A tryptophan projects from a β-strand of the target, a bacterial ribosomal subunit interface protein, with a second tryptophan, several lysines and an arginine-bearing loop nearby. The binder is an antibody Fv directed at this surface. All structures and outcomes here are computed predictions, plausible but untested by experiment.

Target: MKLAFWFDRVSTEGDIKRKIAKKLAGLDKYLKHVSSDLREGWVKLSKGERWGYKVKVDLKIPGKDVVAEGRDENLLTAVDQVMNKLQQGLKKKIGKEKAKRR

Starting design: VH: QVQLVQSGAEVKKPGSSVKVSCKASGYTFRRSAIHWVRQAPGQGLEWMGEIFPFDGEIDYNQRFKGRVTITADESTSTAYMELSSLRSEDTAVYYCARSLMLRLELLTIWGQGTLVTVSS VL: DIVMTQTPLSLSVTPGQPASISCRSSQSVVDNGGFAFLHWYLQKPGQSPQLLIYEASNRASGVPDRFSGSGSGTDFTLKISRVEAEDVGVYYCMQTFEVPLTFGQGTKLEIK

The predicted pose of the binder on its target:
Amino acid sequence: MKLAFWFDRVSTEGDIKRKIAKKLAGLDKYLKHVSSDLREGWVKLSKGERWGYKVKVDLKIPGKDVVAEGRDENLLTAVDQVMNKLQQGLKKKIGKEKAKRR
Amino acid sequence: QVQLVQSGAEVKKPGSSVKVSCKASGYTFRRSAIHWVRQAPGQGLEWMGEIFPFDGEIDYNQRFKGRVTITADESTSTAYMELSSLRSEDTAVYYCARSLMLRLELLTIWGQGTLVTVSS
Amino acid sequence: DIVMTQTPLSLSVTPGQPASISCRSSQSVVDNGGFAFLHWYLQKPGQSPQLLIYEASNRASGVPDRFSGSGSGTDFTLKISRVEAEDVGVYYCMQTFEVPLTFGQGTKLEIK
């Protein structure tokens, strides 16, 4: 999956891009029907309204995008929330497509 | 070749509105934030707000209490800042500035500025 | 809002001499990992501001190495080791730790 990152008042130190990419790679198993050149994810990391972090991921795949947002004091925990929501969104998208074929 | 070119100077009466444009060129417009910063004559810099055209998210400086509207038009690569209910204290040079592609808060390219004069 | 306070507000320097500008924030602008959301801009006479130093100590592209930044927490310093005529203008510190983004009042540098 191809990823683009934006940082808004969030540290860009270390291997945060690599850690997020590794977590998001776990979604590739739900995207086997999508050509690899059409699997694109856009990731924005920002601060929350009070404290902590906000993570927004937009999966740019054929049809409607699958979008999720997570918030937590811990950045990687916010990413895990996004992962769970994206997984649920992808399962719903696949289920609707199978129902239409029946 | 990255440029931000702003609209021309304006003279306005109190109570009216002004809309300043900021035309971007030389980069992919939707991949960087546009910020608005003003400077009253002989004074310092004041941040007004920002828009990230990619996702349409906007942050405002709440000191303007809803008098500021920031928008962007991707088809023309142009950002806009509209300030309503103008007062004499709003007389200033208004700058647009583009962020880095990866760091939305670092202002690296600035427009030439637009003088807005509010007088009765 | 985070208030940024610069000292001095005006500075008159003989060419070739050092200059130092202080910036103090009303609260820390450094995150838990030590990352500083504090930047310096220079506005030369008649020009738009330009990025000089970012993240407290990193020089922007094309900025001479006579410019250096340091500090942490609430206290930051910009130093010019040897002032040149082209350094004239107003220097602003800026925090990007939280919205609204805020600038210091500015420090005007003049040549004596």

Numbering runs sequentially along each chain, following no antibody scheme. Binder residues are marked VH or VL, and unmarked residues are the target's. Each round alters the reference, the best design so far.

Problem: How does the starting design respond to VL Phe97→Asp/Val99→Glu?

Solution: It falls far behind in the prediction, and the changes are dropped. Originally, the VL Phe97 backbone hydrogen-bonds to Lys47 and VL Val99 grazes Arg9. Acids might seem suited to these basic neighbours, but the variant has no reliable placement to explain the loss.

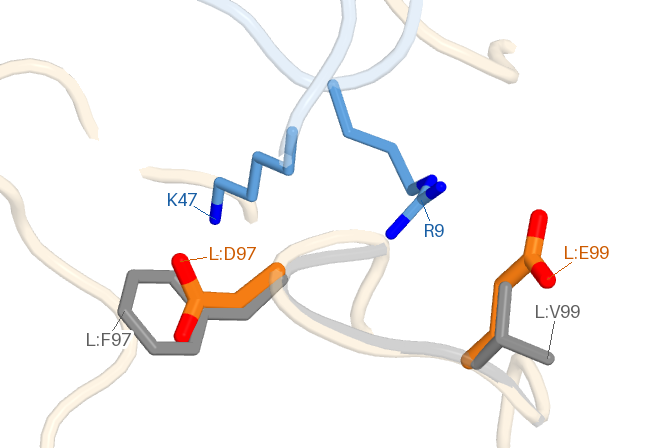
VL Phe97→Asp/Val99→Glu is overlaid on the reference pose near Arg9 and Lys47, with old side chains gray, new ones orange and target residues blue. Each close-up shows one of several predicted models, with close polar atoms joined by dashes; the discussion ignores those that don't recur across predictions.

Problem: What does VH Arg31→Pro do in CDR-H1?

Solution: It is predicted to stabilize the complex and gives the new reference. Proline keeps arginine's backbone hydrogen bond and packing with Trp6, and also reaches Trp42. VH Arg30 and VH Arg103 gain bonds to the target backbone, while VH Met101 loses its bond to Trp6. The compact ring probably suits the paired tryptophans.

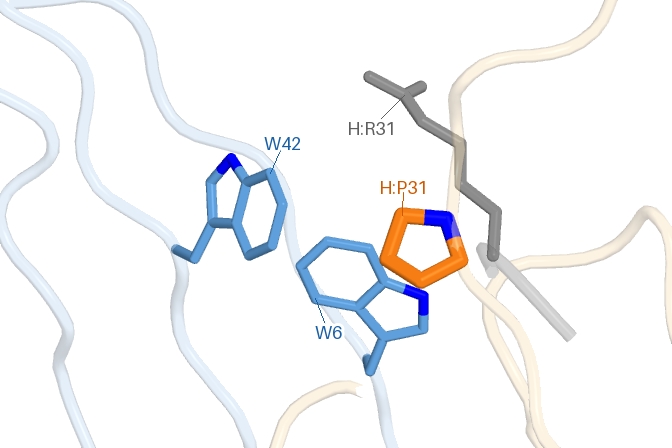
VH Arg31→Pro is shown with Trp6 and Trp42.

Problem: What happens with VL Phe97→Lys?

Solution: Much weaker binding is predicted, so phenylalanine stays. Its backbone bonds to Lys47, whereas the variant cannot be placed with confidence. Charge may be poorly tolerated at this CDR-L3 position, though no contact establishes that.

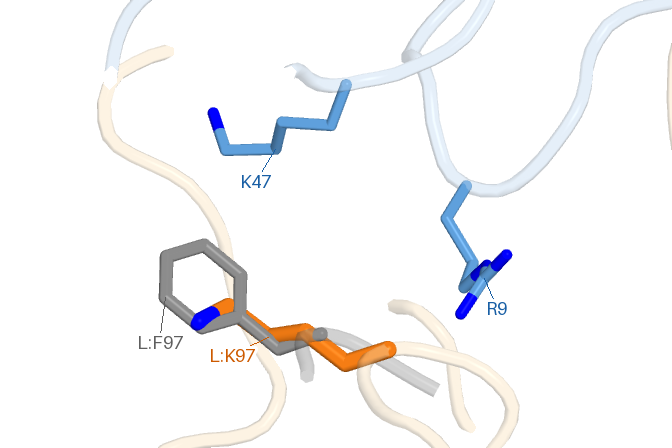
VL Phe97→Lys appears beside Arg9 and Lys47.

Problem: How does VH Phe54→Tyr/Leu102→Thr fare?

Solution: It comes out far behind in the prediction. In the reference, VH Phe54 rests against Trp42, Lys44 and Asp58, while VH Leu102 pairs with the Phe7 backbone and touches Phe7 and Lys17. Added polarity could disturb either patch, but the variant's position is too uncertain to tell.

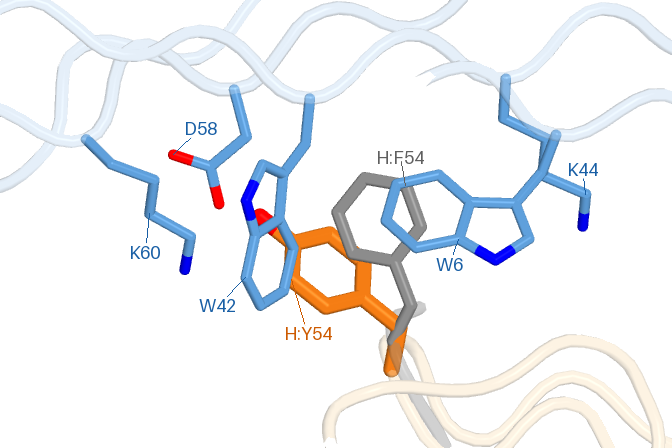
VH Phe54→Tyr is overlaid on the reference pose near Trp42, Lys44 and Asp58.

Problem: What follows from VH Pro31→Trp/Leu104→Trp?

Solution: The pair is expected to reduce affinity sharply. Both original residues lie against Trp6, and VH Leu104 also pairs with the Phe7 backbone. No dependable binding geometry emerges, perhaps because two bulky rings crowd this strand.

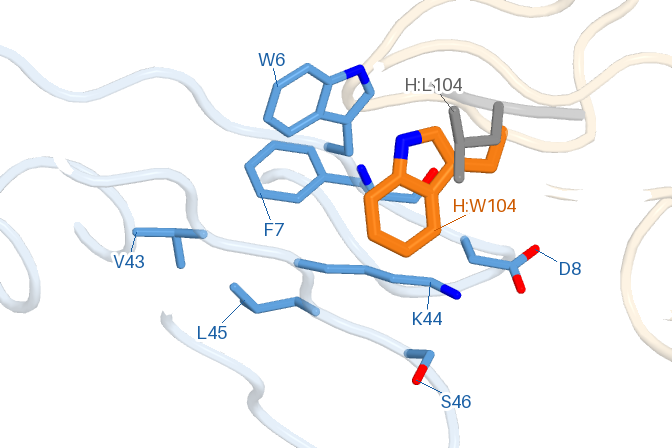
VH Leu104→Trp is overlaid on the reference pose near Trp6, Phe7 and Asp8.

Problem: What is the effect of VH Arg103→Lys/Glu105→Asp in CDR-H3?

Solution: It is predicted to destabilize the complex greatly. VH Arg103 and VH Glu105 normally bond to the backbones of Val10 and Arg9, respectively, and the variant finds no convincing fit. Both charges are preserved, so reach or shape probably matters.

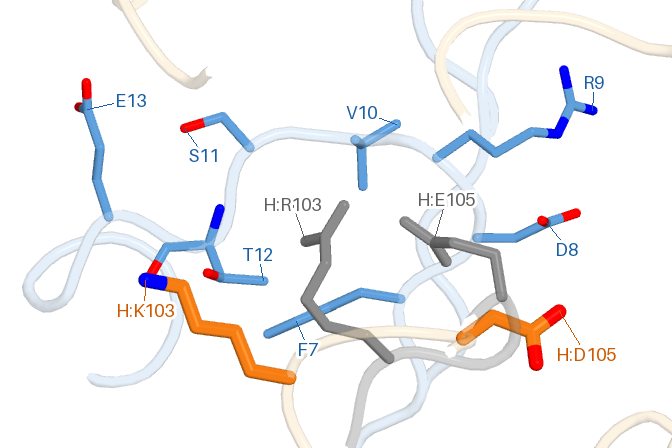
VH Arg103→Lys/Glu105→Asp is overlaid on the reference pose along Arg9, Val10 and Thr12.

Problem: Where does VH Pro31→Gln/Phe52→His leave the design?

Solution: Far behind in the prediction. Glutamine retains the backbone bond to Trp6 but packs against neither tryptophan. Histidine gains a hydrogen bond to Lys44 while trading Trp6 contact for Asp8. The new polar contacts apparently cannot replace the lost packing.

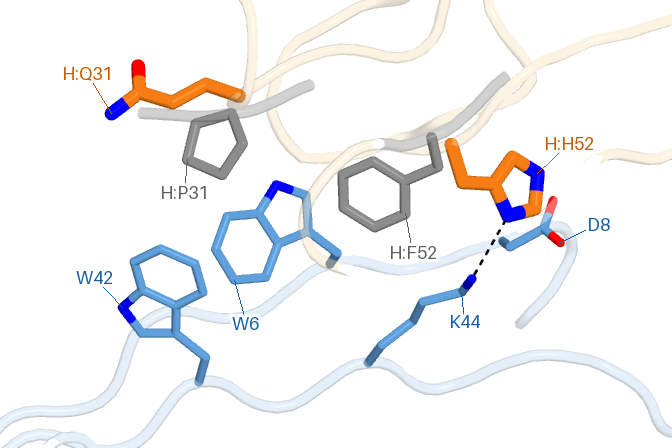
VH Pro31→Gln/Phe52→His is drawn with Trp6, Asp8, Trp42 and Lys44.

Problem: What about VH Leu102→Phe/Arg103→Tyr?

Solution: This variant is predicted to bind far more weakly. The original residues hydrogen-bond to the backbones of Phe7 and Val10. Aromatic rings may fit poorly along that stretch, but without a trustworthy pose the cause stays open.

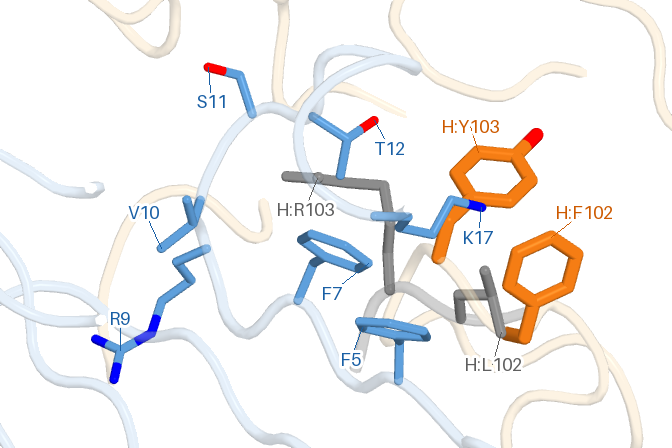
VH Leu102→Phe/Arg103→Tyr is shown near Phe7, Val10, Thr12 and Lys17.

Problem: How does VH Leu104→Gly/Glu105→Asn compare?

Solution: Reduced affinity is expected, and the reference stands. Asparagine replaces a like-charge encounter with Asp8 by a hydrogen bond, but stops packing against Arg9. Glycine keeps the Phe7 backbone pairing yet loses Trp6, as do VH Arg30 and VH Pro31 in their packing. Those losses plausibly outweigh the electrostatic relief.

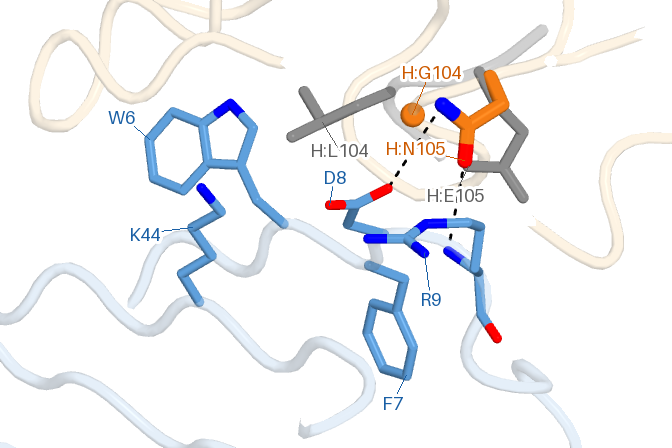
VH Leu104→Gly/Glu105→Asn appears with Trp6, Phe7, Asp8 and Arg9.

Problem: What comes of VL Phe35→Leu/Leu101→Glu?

Solution: Tighter binding is predicted, and both changes enter the reference. VL Leu35 touches Ser11 as phenylalanine did. Where VL Leu101 only brushed Arg9, glutamate forms a salt bridge, and VH Glu50 and VH Asp59 now bridge to Arg9 too. Engaging this arginine probably helps, although neither change is tested alone.

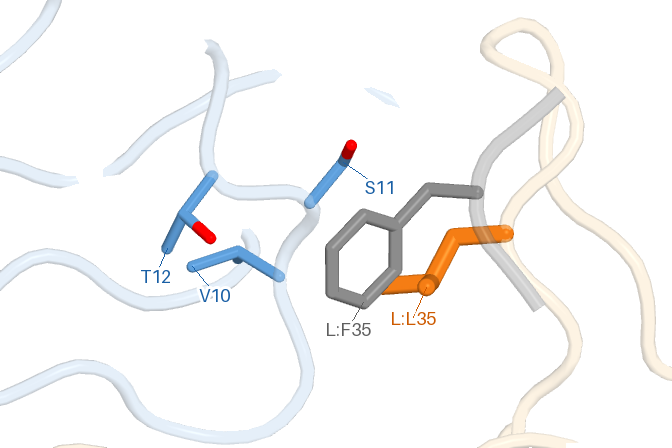
VL Phe35→Leu is drawn beside Val10, Ser11 and Thr12.

Problem: How does the complex respond to VL Gly33→Asn/Glu101→Thr?

Solution: The pair is expected to enhance affinity and is carried forward. Glycine had no steady contact, whereas VL Asn33 hydrogen-bonds to both backbone and side chain of Ser11 and touches Thr12. VL Asp31 also gains bonds to Ser11. Arg9 loses its salt bridges with VL Glu101 and VH Asp59, but gains hydrogen bonds with VL Thr101 and the VL Thr96 backbone. The wider network may more than repay the lost charge pairs.

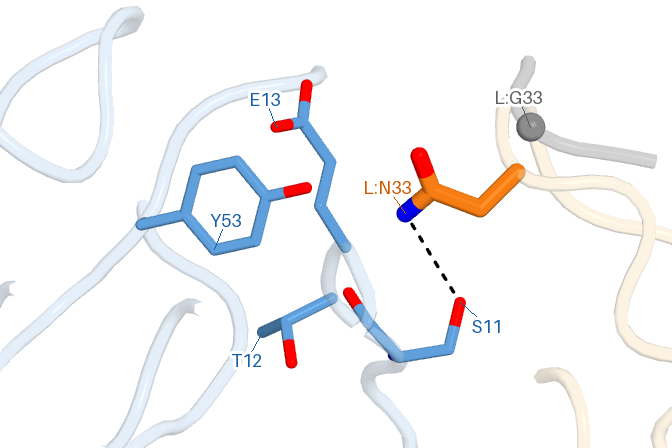
VL Gly33→Asn is shown with Ser11, Thr12, Glu13 and Tyr53.

Problem: What does VL Phe97→Leu/Glu98→Lys do?

Solution: It comes out behind in the prediction and is set aside. Leucine preserves the backbone bond to Lys47, but VL Lys98 only skims Arg9, to which the glutamate's backbone bonded. A positive charge beside that arginine is a possible cause.

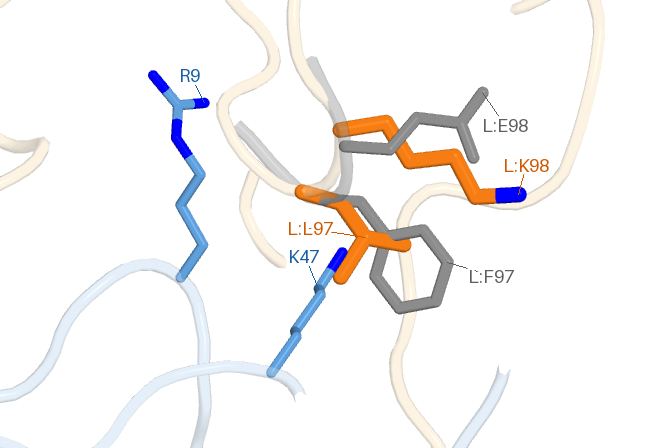
VL Phe97→Leu/Glu98→Lys appears near Arg9 and Lys47.

Problem: What results from VH Arg30→Ser/Leu104→Asp?

Solution: Strong destabilization is predicted. Serine still touches Trp6 but loses the bond to the Phe5 backbone. Aspartate keeps Trp6 contact and backbone pairing, yet gives up leucine's packing against Phe7 and Asp8. An acid probably suits this partly aromatic, partly acidic spot poorly, though either change could contribute.

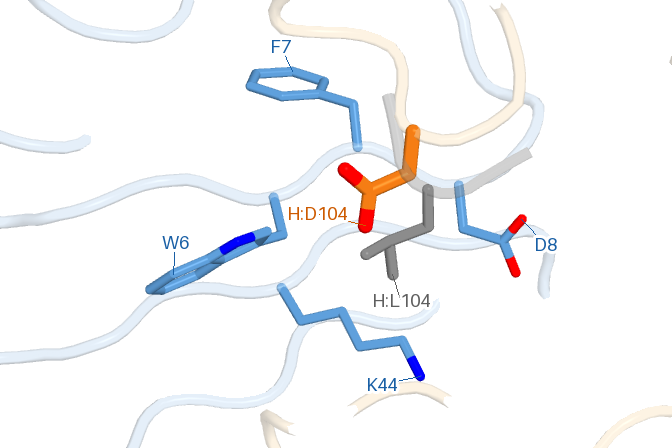
VH Leu104→Asp is drawn with Trp6, Phe7, Asp8 and Lys44.

Problem: How does VL Phe97→Gly fare?

Solution: It comes out about level in the prediction, leaving the reference unchanged. Glycine keeps the backbone bond to Lys47, suggesting that the ring adds little. The VL Glu98 backbone bond to Arg9 disappears without evident cost, so its loss alone is unlikely to explain the VL Phe97→Leu/Glu98→Lys result.

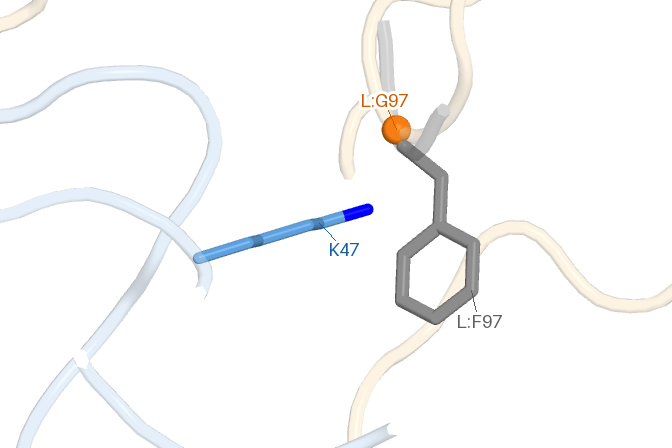
VL Phe97→Gly is shown beside Lys47.

Problem: What happens with VL Asn33→Ser/Phe37→Thr in CDR-L1?

Solution: A large drop in affinity is expected. Serine still bonds to the Ser11 side chain but misses its backbone, and touches Glu13 instead of Thr12. Threonine loses the packing that VL Phe37 made against Arg9 and Val10. Both shorter residues may loosen the hold on the loop.

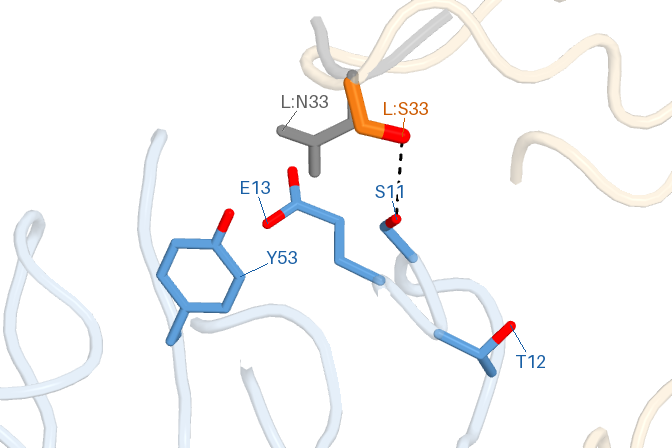
VL Asn33→Ser appears with Ser11, Thr12 and Glu13.

Problem: What is the effect of VH Phe54→Leu/VL Phe37→Asp?

Solution: The variant is predicted to bind much more weakly. VH Leu54 retains Trp42 contact and adds Trp6, though VH Pro31 loses Trp42. VL Asp37 scarcely reaches Arg9 or Lys47 despite its complementary charge. Both rounds that remove VL Phe37 suggest its ring matters, but neither isolates it.

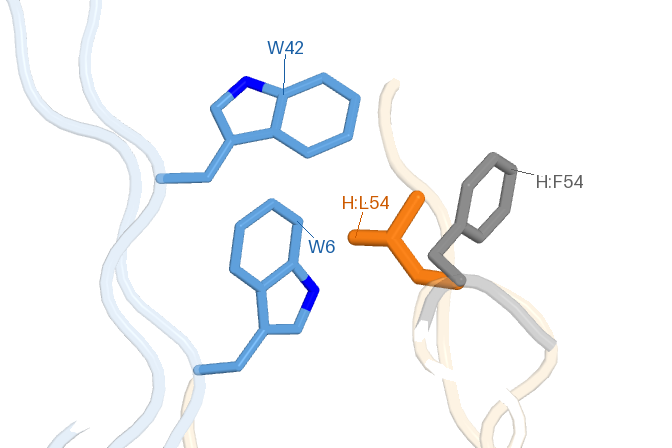
VH Phe54→Leu is drawn with Trp6 and Trp42.

The best design overall combines VH Arg31→Pro with VL Gly33→Asn/Phe35→Leu/Leu101→Thr, and comes out far ahead of the start in the prediction.

Final design: VH: QVQLVQSGAEVKKPGSSVKVSCKASGYTFRPSAIHWVRQAPGQGLEWMGEIFPFDGEIDYNQRFKGRVTITADESTSTAYMELSSLRSEDTAVYYCARSLMLRLELLTIWGQGTLVTVSS VL: DIVMTQTPLSLSVTPGQPASISCRSSQSVVDNNGLAFLHWYLQKPGQSPQLLIYEASNRASGVPDRFSGSGSGTDFTLKISRVEAEDVGVYYCMQTFEVPTTFGQGTKLEIK

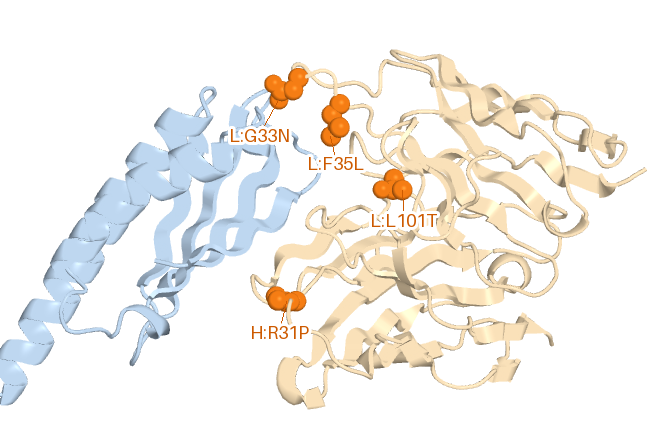
The final complex shows the target in pale blue and the binder in pale orange, with side chains that differ from the start as orange spheres.

The predictions favor a binder that covers Trp6 and Trp42 with nonpolar surfaces: compact VH Pro31, aromatic VH Phe52 and VH Phe54, and VH Leu104. VH Leu102 and VH Leu104 pair with the Phe7 backbone, while acidic VH Asp55 and VH Glu57 meet Lys44.

Along the target's loop, they favor hydrogen bonds backed by packing. Long VH Arg103 and VH Glu105 reach the backbone, VL Asn33 and VL Asp31 hold Ser11, and VL Thr101 and aromatic VL Phe37 flank Arg9. VL position 97 seems to work through its backbone, accepting glycine but not lysine. Paired changes, whose effects cannot be separated, also argue against shrinking VL Phe37, putting lysine at VL position 98, or swapping the leucines at VH positions 102 and 104 for bulky, polar or very small residues.